# Fitting a helical minibinder to a cyanobacterial hydrolase

How does a small protein grip a surface where greasy side chains lie among charged groups and exposed backbone? Covering leucine and proline is generally favorable, but a polar group that loses its water needs a new partner. This site on 1,4-dihydroxy-2-naphthoyl-CoA hydrolase from Cyanophyceae poses both problems, across a strand, a helix and nearby loops.

Target sequence: MHKPFTYDRSIHFQDTDAAGVVYFANGLSLCHEAYEASLVMSGINLRAFFGGKEIAVPVTHASIDFFKPMFCGDRITIELTPILLSPASFQIEYQLLSDEVLFDEGFNGEGLEKKAIAKALTKHVCINPTTRKRCDLSHELLSWIDSCGSREQSK

Starting minibinder, 63 residues: RSLYEALEGVANRYLRNPEVSDEAKAAIRRLVAELRIAKNAGDEATFKRLSKELLRVMREASQ

The two are predicted to dock like this:
Amino acid sequence: MHKPFTYDRSIHFQDTDAAGVVYFANGLSLCHEAYEASLVMSGINLRAFFGGKEIAVPVTHASIDFFKPMFCGDRITIELTPILLSPASFQIEYQLLSDEVLFDEGFNGEGLEKKAIAKALTKHVCINPTTRKRCDLSHELLSWIDSCGSREQSK
Amino acid sequence: RSLYEALEGVANRYLRNPEVSDEAKAAIRRLVAELRIAKNAGDEATFKRLSKELLRVMREASQ
Repeated sequence: MHKPFTYDRSIHFQDTDAAGVVYFANGLSLCHEAYEASLVMSGINLRAFFGGKEIAVPVTHASIDFFKPMFCGDRITIELTPILLSPASFQIEYQLLSDEVLFDEGFNGEGLEKKAIAKALTKHVCINPTTRKRCDLSHELLSWIDSCGSREQSK
Repeated sequence: RSLYEALEGVANRYLRNPEVSDEAKAAIRRLVAELRIAKNAGDEATFKRLSKELLRVMREASQ
């Protein structure tokens, strides 16, 4: 795991509200798109995962902090980092970044620095839907956590 | 961050919890040590099996 999972997305008209900016609930929906994409990348079949009878993974907490508005036509990157919390729970940390590069005229580096637009956090628990009790994360979820990037720790 | 490091981090919270029995803590310490050995040896089958056992022991320790 060298880099966080990333998901590129353009902001569409339907994502925005009457004020022309992304409505907060739609910001969380964008995060969920990234979550779904990360599951697919790790080899998880979404229909089976979200429709399965053996394990359900409901969201128990969701929050989003906006630093900048997002407008129709903007291009963003969503970074996703899952974090194991307990045998039966995990959280996902999201960073929503503008693809607009901050140009620093005094800096001659080759790095591309994207501006933070928003941060989001979701918490999830695994339950057995028949018994309604918490259950351990499945091996496929552990593999998903392993395959999605942690941040580079050496930098 | 590897899956081993994630499991170790969670396990450490159980080891610091005074409500977790000494017997459960001993089992958790042993499993974490065996996981590290399996990881270093590249023994994926053993790592997978021990990971699930560690989750079970931690869950039961909190009941």

The binder faces the site with its first and third helices. Each variant is compared with the working design, meaning the best sequence up to that point. All structures and binding outcomes here are computer predictions, not measurements.

## 1. R13A

What happens when R13A trims an arginine in the binder's first helix to alanine?

Prediction: Computed binding goes down sharply. Arg13 hydrogen-bonds to the backbone of target Leu85, which alanine's methyl group cannot do. The variant has no reliable modelled placement, so the loss of that bond is a likely explanation rather than a demonstrated one.

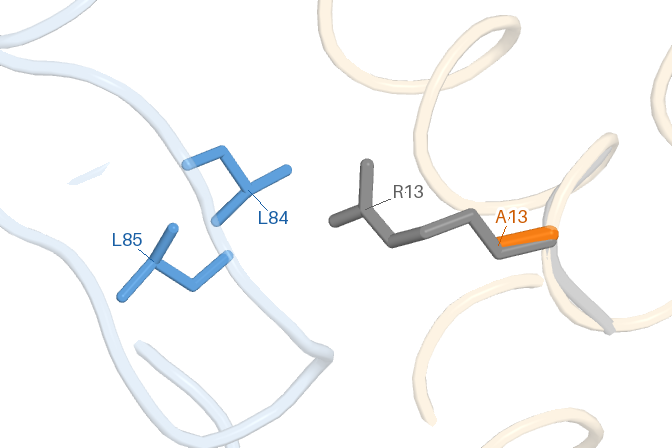
R13A overlaid on the working design's pose, with the old side chain gray, the new one orange and target Leu84 and Leu85 blue. Dashes in these pictures mark polar contacts in a single prediction; the text counts only contacts that most of the models share.

## 2. V10K

How does the first helix respond to V10K, which exchanges a small hydrophobic residue for a long, charged one?

Prediction: The variant is predicted to bind far more weakly. Val10 rests against Leu84, Leu85 and Ser86 of the target strand, whereas the lysine variant cannot be positioned with confidence. Burying a charge against this uncharged stretch is probably costly.

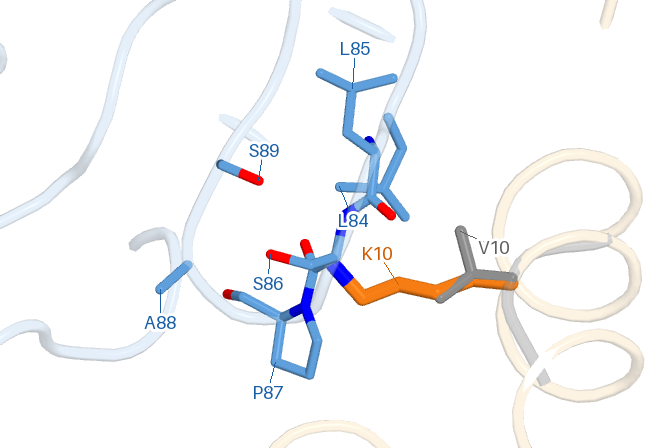
V10K superimposed on the working design's pose, beside the target stretch from Leu84 to Ser89.

## 3. R13I

What does a branched hydrocarbon do at binder position 13, in R13I?

Prediction: This substitution is expected to hurt badly. Isoleucine's side chain cannot replace arginine's hydrogen bond to the target Leu85 backbone, and no dependable arrangement emerges. Together with alanine, it suggests that the position needs reach and a hydrogen-bond donor.

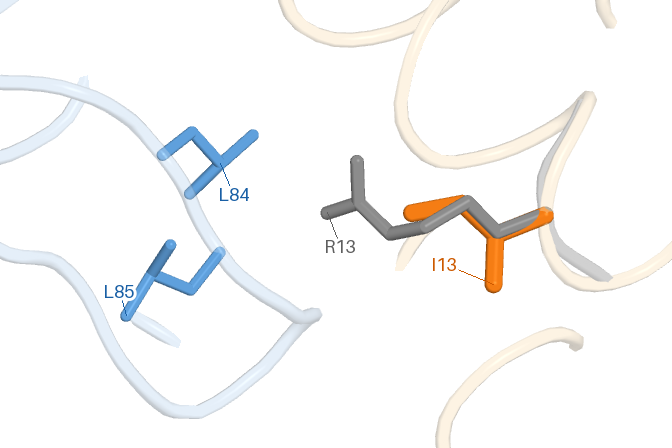
R13I laid onto the working design's pose near target Leu84 and Leu85.

## 4. L55I

Does it matter if L55I swaps a leucine in the binder's third helix for its isomer?

Prediction: The swap is predicted to destabilize the complex greatly. Leu55 nestles among target Pro87, Asp136 and Leu142, while the variant's placement is uncertain. Isoleucine has the same volume but branches closer to the backbone, so shape seems important here.

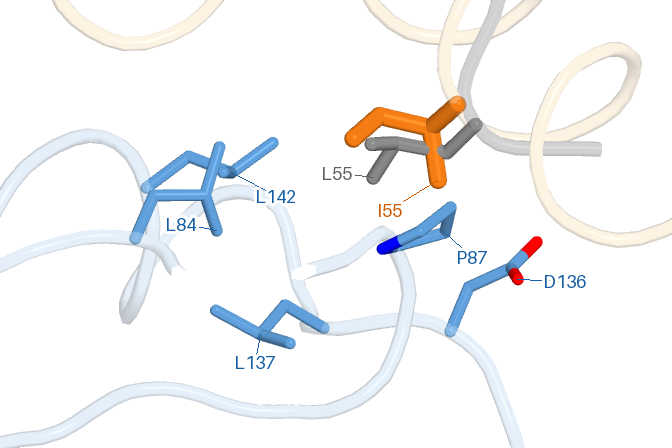
L55I among target Leu84, Pro87, Asp136, Leu137 and Leu142.

## 5. V10W

What follows when V10W puts a large aromatic side chain on the first helix?

Prediction: Computed binding drops steeply. Valine's contacts with target Leu84, Leu85 and Ser86 give way to a complex too uncertain to interpret. Tryptophan is hydrophobic, but its rigid double ring may be too bulky to fit between helix and strand.

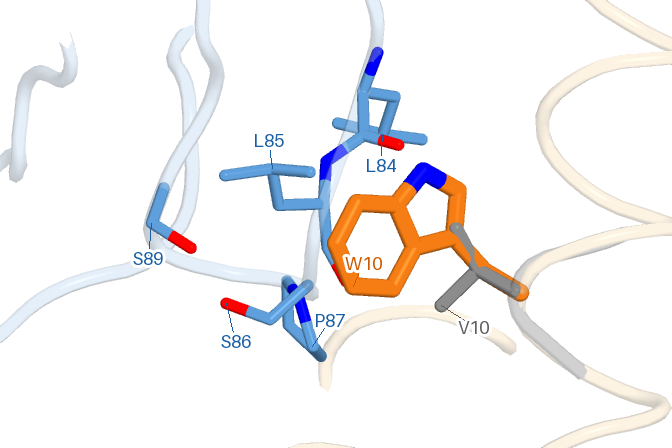
V10W overlaid on the working design's pose, with target Leu84, Leu85, Ser86, Pro87 and Ser89.

## 6. R59K

How does R59K fare, trading one positive side chain for another on the third helix?

Prediction: Much weaker binding is predicted. Arg59 lies against target Pro87 and Asp136 and forms a salt bridge with the aspartate. Lysine keeps the charge but yields no trustworthy binding geometry. Arginine's flat, forked tip may suit this spot in a way that a single amino group does not.

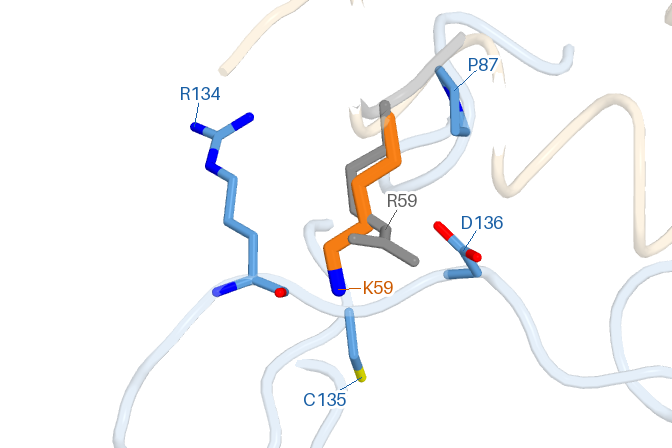
R59K superimposed on the working design's pose near target Pro87, Arg134, Cys135 and Asp136.

## 7. V10N

What is the effect of V10N, which brings a small, neutral amide to the first helix?

Prediction: It is expected to hurt severely. With asparagine in place of the valine that touches target Leu84, Leu85 and Ser86, the binder finds no convincing position. The two residues are similar in size, so polarity is a more plausible cause than crowding.

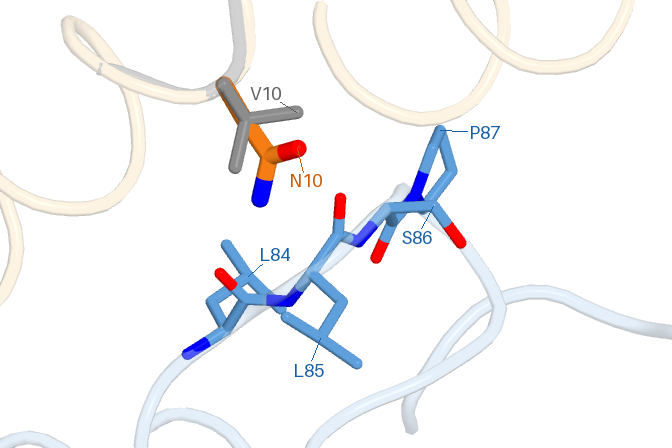
V10N laid onto the working design's pose beside target Leu84, Leu85, Ser86 and Pro87.

## 8. V10L

And if V10L lengthens the same valine by one carbon?

Prediction: The variant is predicted to bind far more tightly, and it becomes the working design. Leu10 touches target Leu84 and Ser86, although valine's contact with Leu85 disappears, as does the one between binder Tyr14 and target Pro87.

Those contacts alone do not explain the gain. Leucine may fill the space better than valine while avoiding tryptophan's bulk and the polarity of lysine or asparagine. It also generally favors a helix more than valine does.

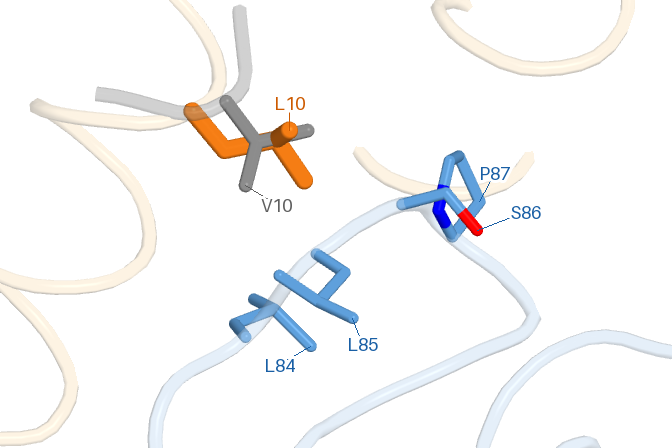
V10L beside target Leu84, Leu85, Ser86 and Pro87.

## 9. L55R

With Leu10 carried forward, what comes of placing a positive charge on the third helix through L55R?

Prediction: Computed binding falls a long way. Leu55 meets target Pro87, Asp136 and Leu142, but the arginine variant cannot be placed reliably. Although arginine could in principle pair with Asp136, its long, charged side chain probably suits the proline and leucine poorly.

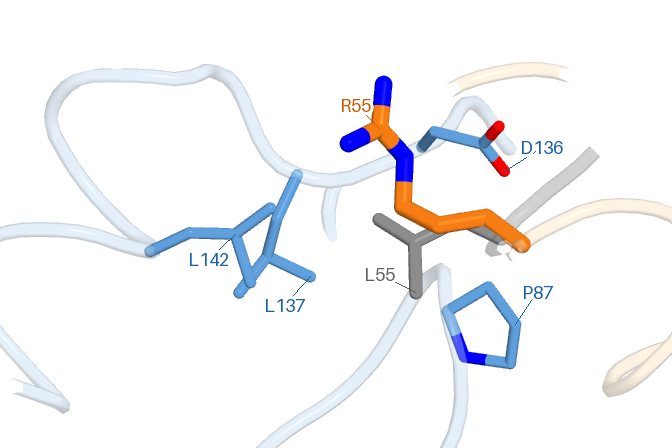
L55R with target Pro87, Asp136, Leu137 and Leu142.

## 10. K52T

What changes when K52T replaces a third-helix lysine with the shorter threonine?

Prediction: The substitution is predicted to destabilize the complex. In the working design, Lys52 hydrogen-bonds to the backbone of target Leu137 and leans on His139 and Leu142. Threonine keeps no consistent contact with the target, presumably because it cannot span the gap.

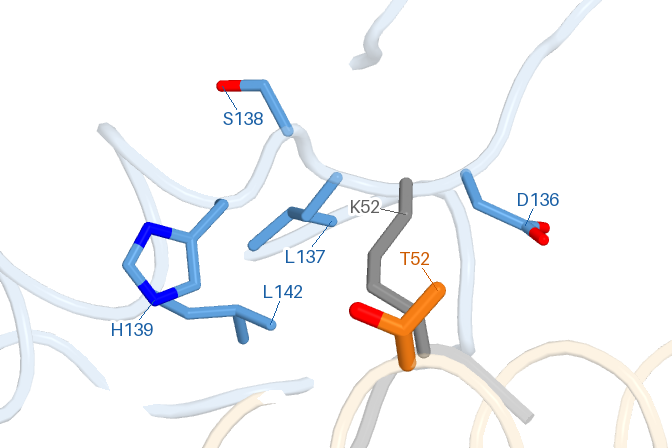
K52T near target Asp136, Leu137, Ser138, His139 and Leu142.

## 11. R59E

How does the complex respond when R59E reverses the charge at binder position 59?

Prediction: Computed binding goes down. Glu59 still touches target Pro87, but the contact and salt bridge with Asp136 are gone, and the two acids may repel. A new contact between binder Arg1 and target His2 evidently does not compensate.

The drop is smaller than for R59K, but that variant lacks Leu10, so the two do not rank glutamate against lysine. Both point toward arginine.

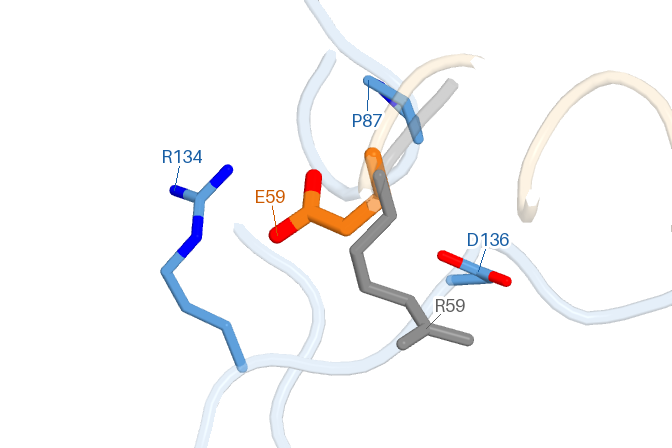
R59E with target Pro87, Arg134 and Asp136.

## 12. K48E

What about K48E, a charge reversal earlier in the third helix?

Prediction: This variant is predicted to bind much more weakly. Lys48 rests against target His139, and with glutamate there is no well-defined bound arrangement. A shorter reach or altered electrostatics could contribute, but the histidine contact alone does not account for so large an effect.

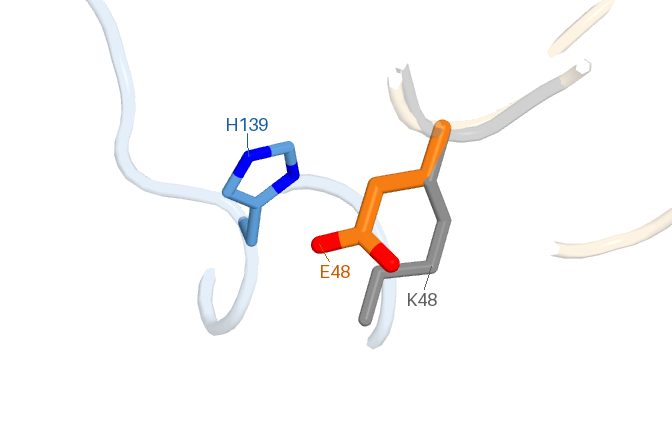
K48E overlaid on the working design's pose beside target His139.

## 13. R1Q

Does R1Q, which puts a neutral side chain at the binder's first residue, make a difference?

Prediction: Computed binding is essentially unchanged, and the working design keeps Arg1. From its terminal loop, arginine only grazes target His2, Ile145 and Gly149, and glutamine brushes His2, Gly149 and Ser150 just as lightly. Neither appears to contribute much.

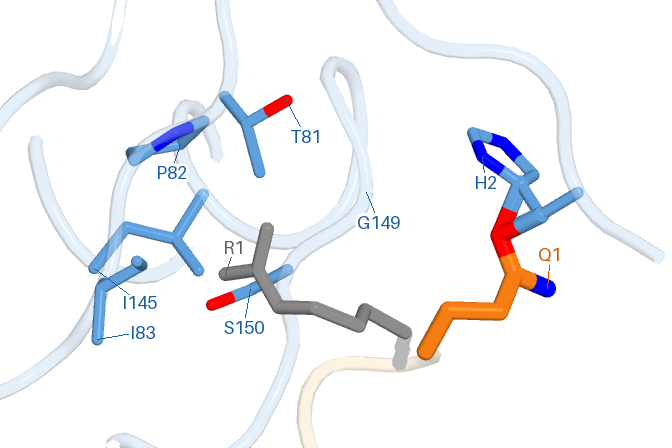
R1Q with nearby target residues including His2, Ile145, Gly149 and Ser150.

## 14. L55F

How does an aromatic ring fare at binder position 55, in L55F?

Prediction: It is expected to hurt greatly. Leucine's fit against target Pro87, Asp136 and Leu142 is replaced by an unreliable placement. Phenylalanine may be too broad for the space, and as with isoleucine, being hydrophobic does not seem to be enough.

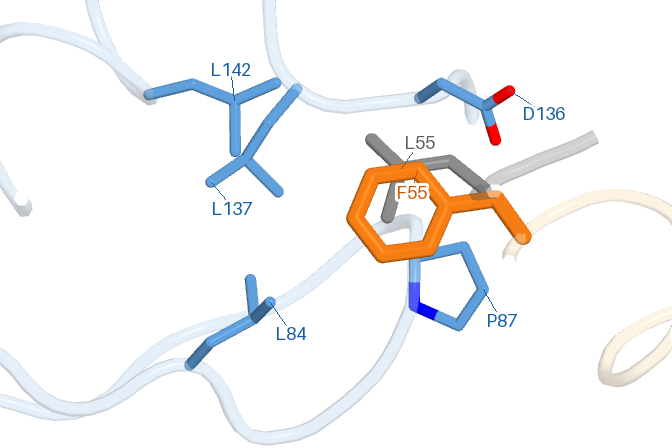
L55F among target Leu84, Pro87, Asp136, Leu137 and Leu142.

## 15. A6Q

What happens when A6Q extends a first-helix alanine into a polar glutamine?

Prediction: Computed binding goes up, and Gln6 joins Leu10 in the working design. Ala6 scarcely reaches target Leu84, whereas glutamine hydrogen-bonds to the backbone of both Pro82 and Leu84. An amide can donate and accept hydrogen bonds, which probably makes it a good partner for this exposed stretch of strand.

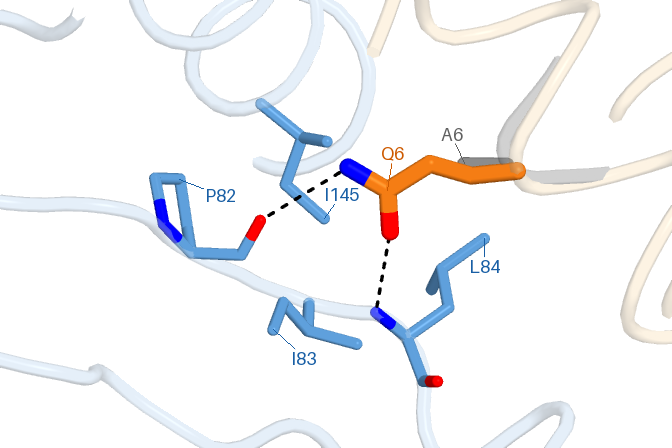
A6Q beside target Pro82, Ile83, Leu84 and Ile145.

## 16. L55S

With Gln6 and Leu10 in place, what does the small, polar serine of L55S do?

Prediction: It is predicted to destabilize the complex strongly. Ser55 only skims target Pro87, Asp136 and Leu142, against which leucine sits closely, and probably leaves the patch underfilled. Binder Tyr14 regains contact with target Pro87 without making up the loss.

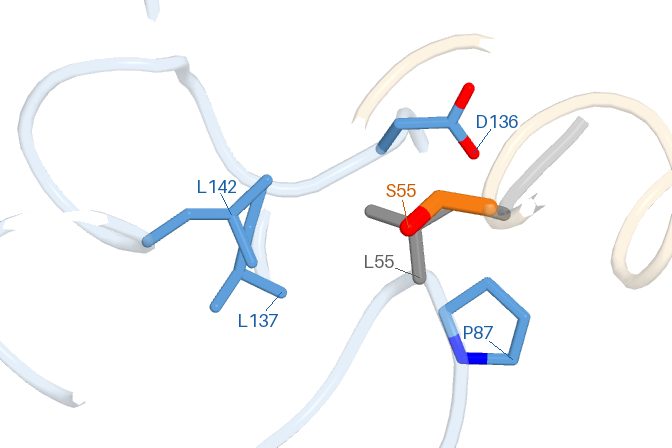
L55S with target Pro87, Asp136, Leu137 and Leu142.

## 17. L7V

What results from shortening a first-helix leucine by one carbon, in L7V?

Prediction: The variant is predicted to bind more weakly. Leu7 presses against target Leu84, which Val7 hardly reaches, so reduced hydrophobic contact is the likely cause. Binder Tyr14 again picks up target Pro87, and again this is not enough.

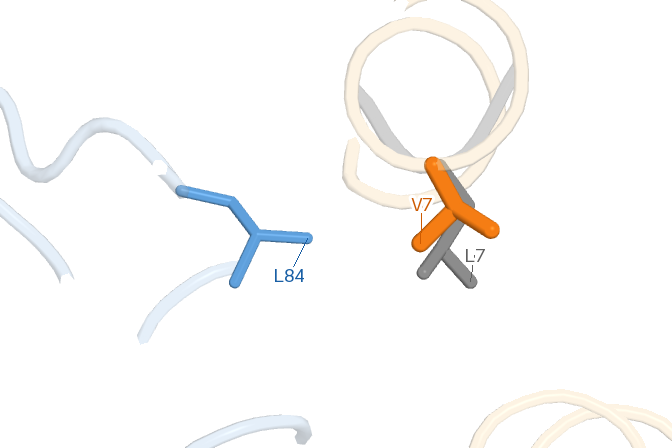
L7V next to target Leu84.

## What the predictions favor

The best design of the series carries V10L and A6Q, and it is predicted to bind far more tightly than the start.

Final sequence: RSLYEQLEGLANRYLRNPEVSDEAKAAIRRLVAELRIAKNAGDEATFKRLSKELLRVMREASQ

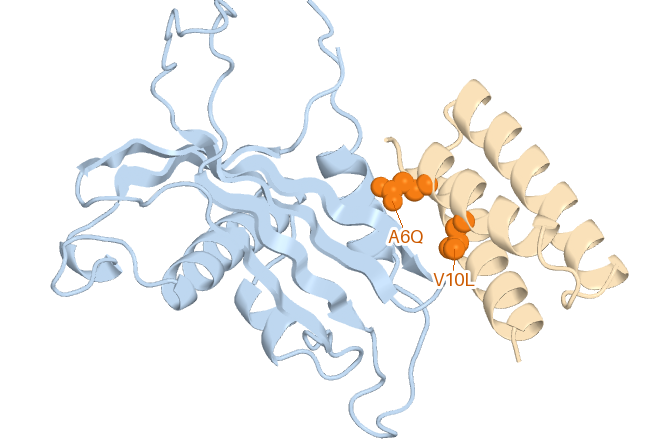
The whole final complex, with the target pale blue, the binder pale orange and the substituted side chains, Gln6 and Leu10, as orange spheres.

Along the target strand, the predictions favor medium-sized hydrophobic residues flanked by long polar ones that reach the backbone. In the final complex, binder Leu7 covers target Leu84 and binder Leu10 rests on Ser86. Binder Gln6 hydrogen-bonds to the backbone of Pro82 and Leu84, and binder Arg13 to that of Leu85.

On the binder's third helix, they favor leucine at position 55, against target Pro87, Asp136 and Leu142, over every alternative tried. Around it they favor long, positive side chains: Arg59 for its salt bridge to target Asp136, and Lys52 for its reach to the target Leu137 backbone. Lysine is also preferred to glutamate at binder position 48, although it is not among the final design's main contacts.

Binder Leu3 touches target Leu142 and Asp146, with a backbone hydrogen bond to the latter, and binder Met58 meets target Pro87. Neither position is varied, so their preferences remain open.

The predictions argue against polar or very bulky residues at binder position 10, nonpolar replacements at 13, shorter side chains at 7 and 52, and acids at 48 and 59. They also counsel care with conservative swaps, since even L55I and R59K carry large computed penalties.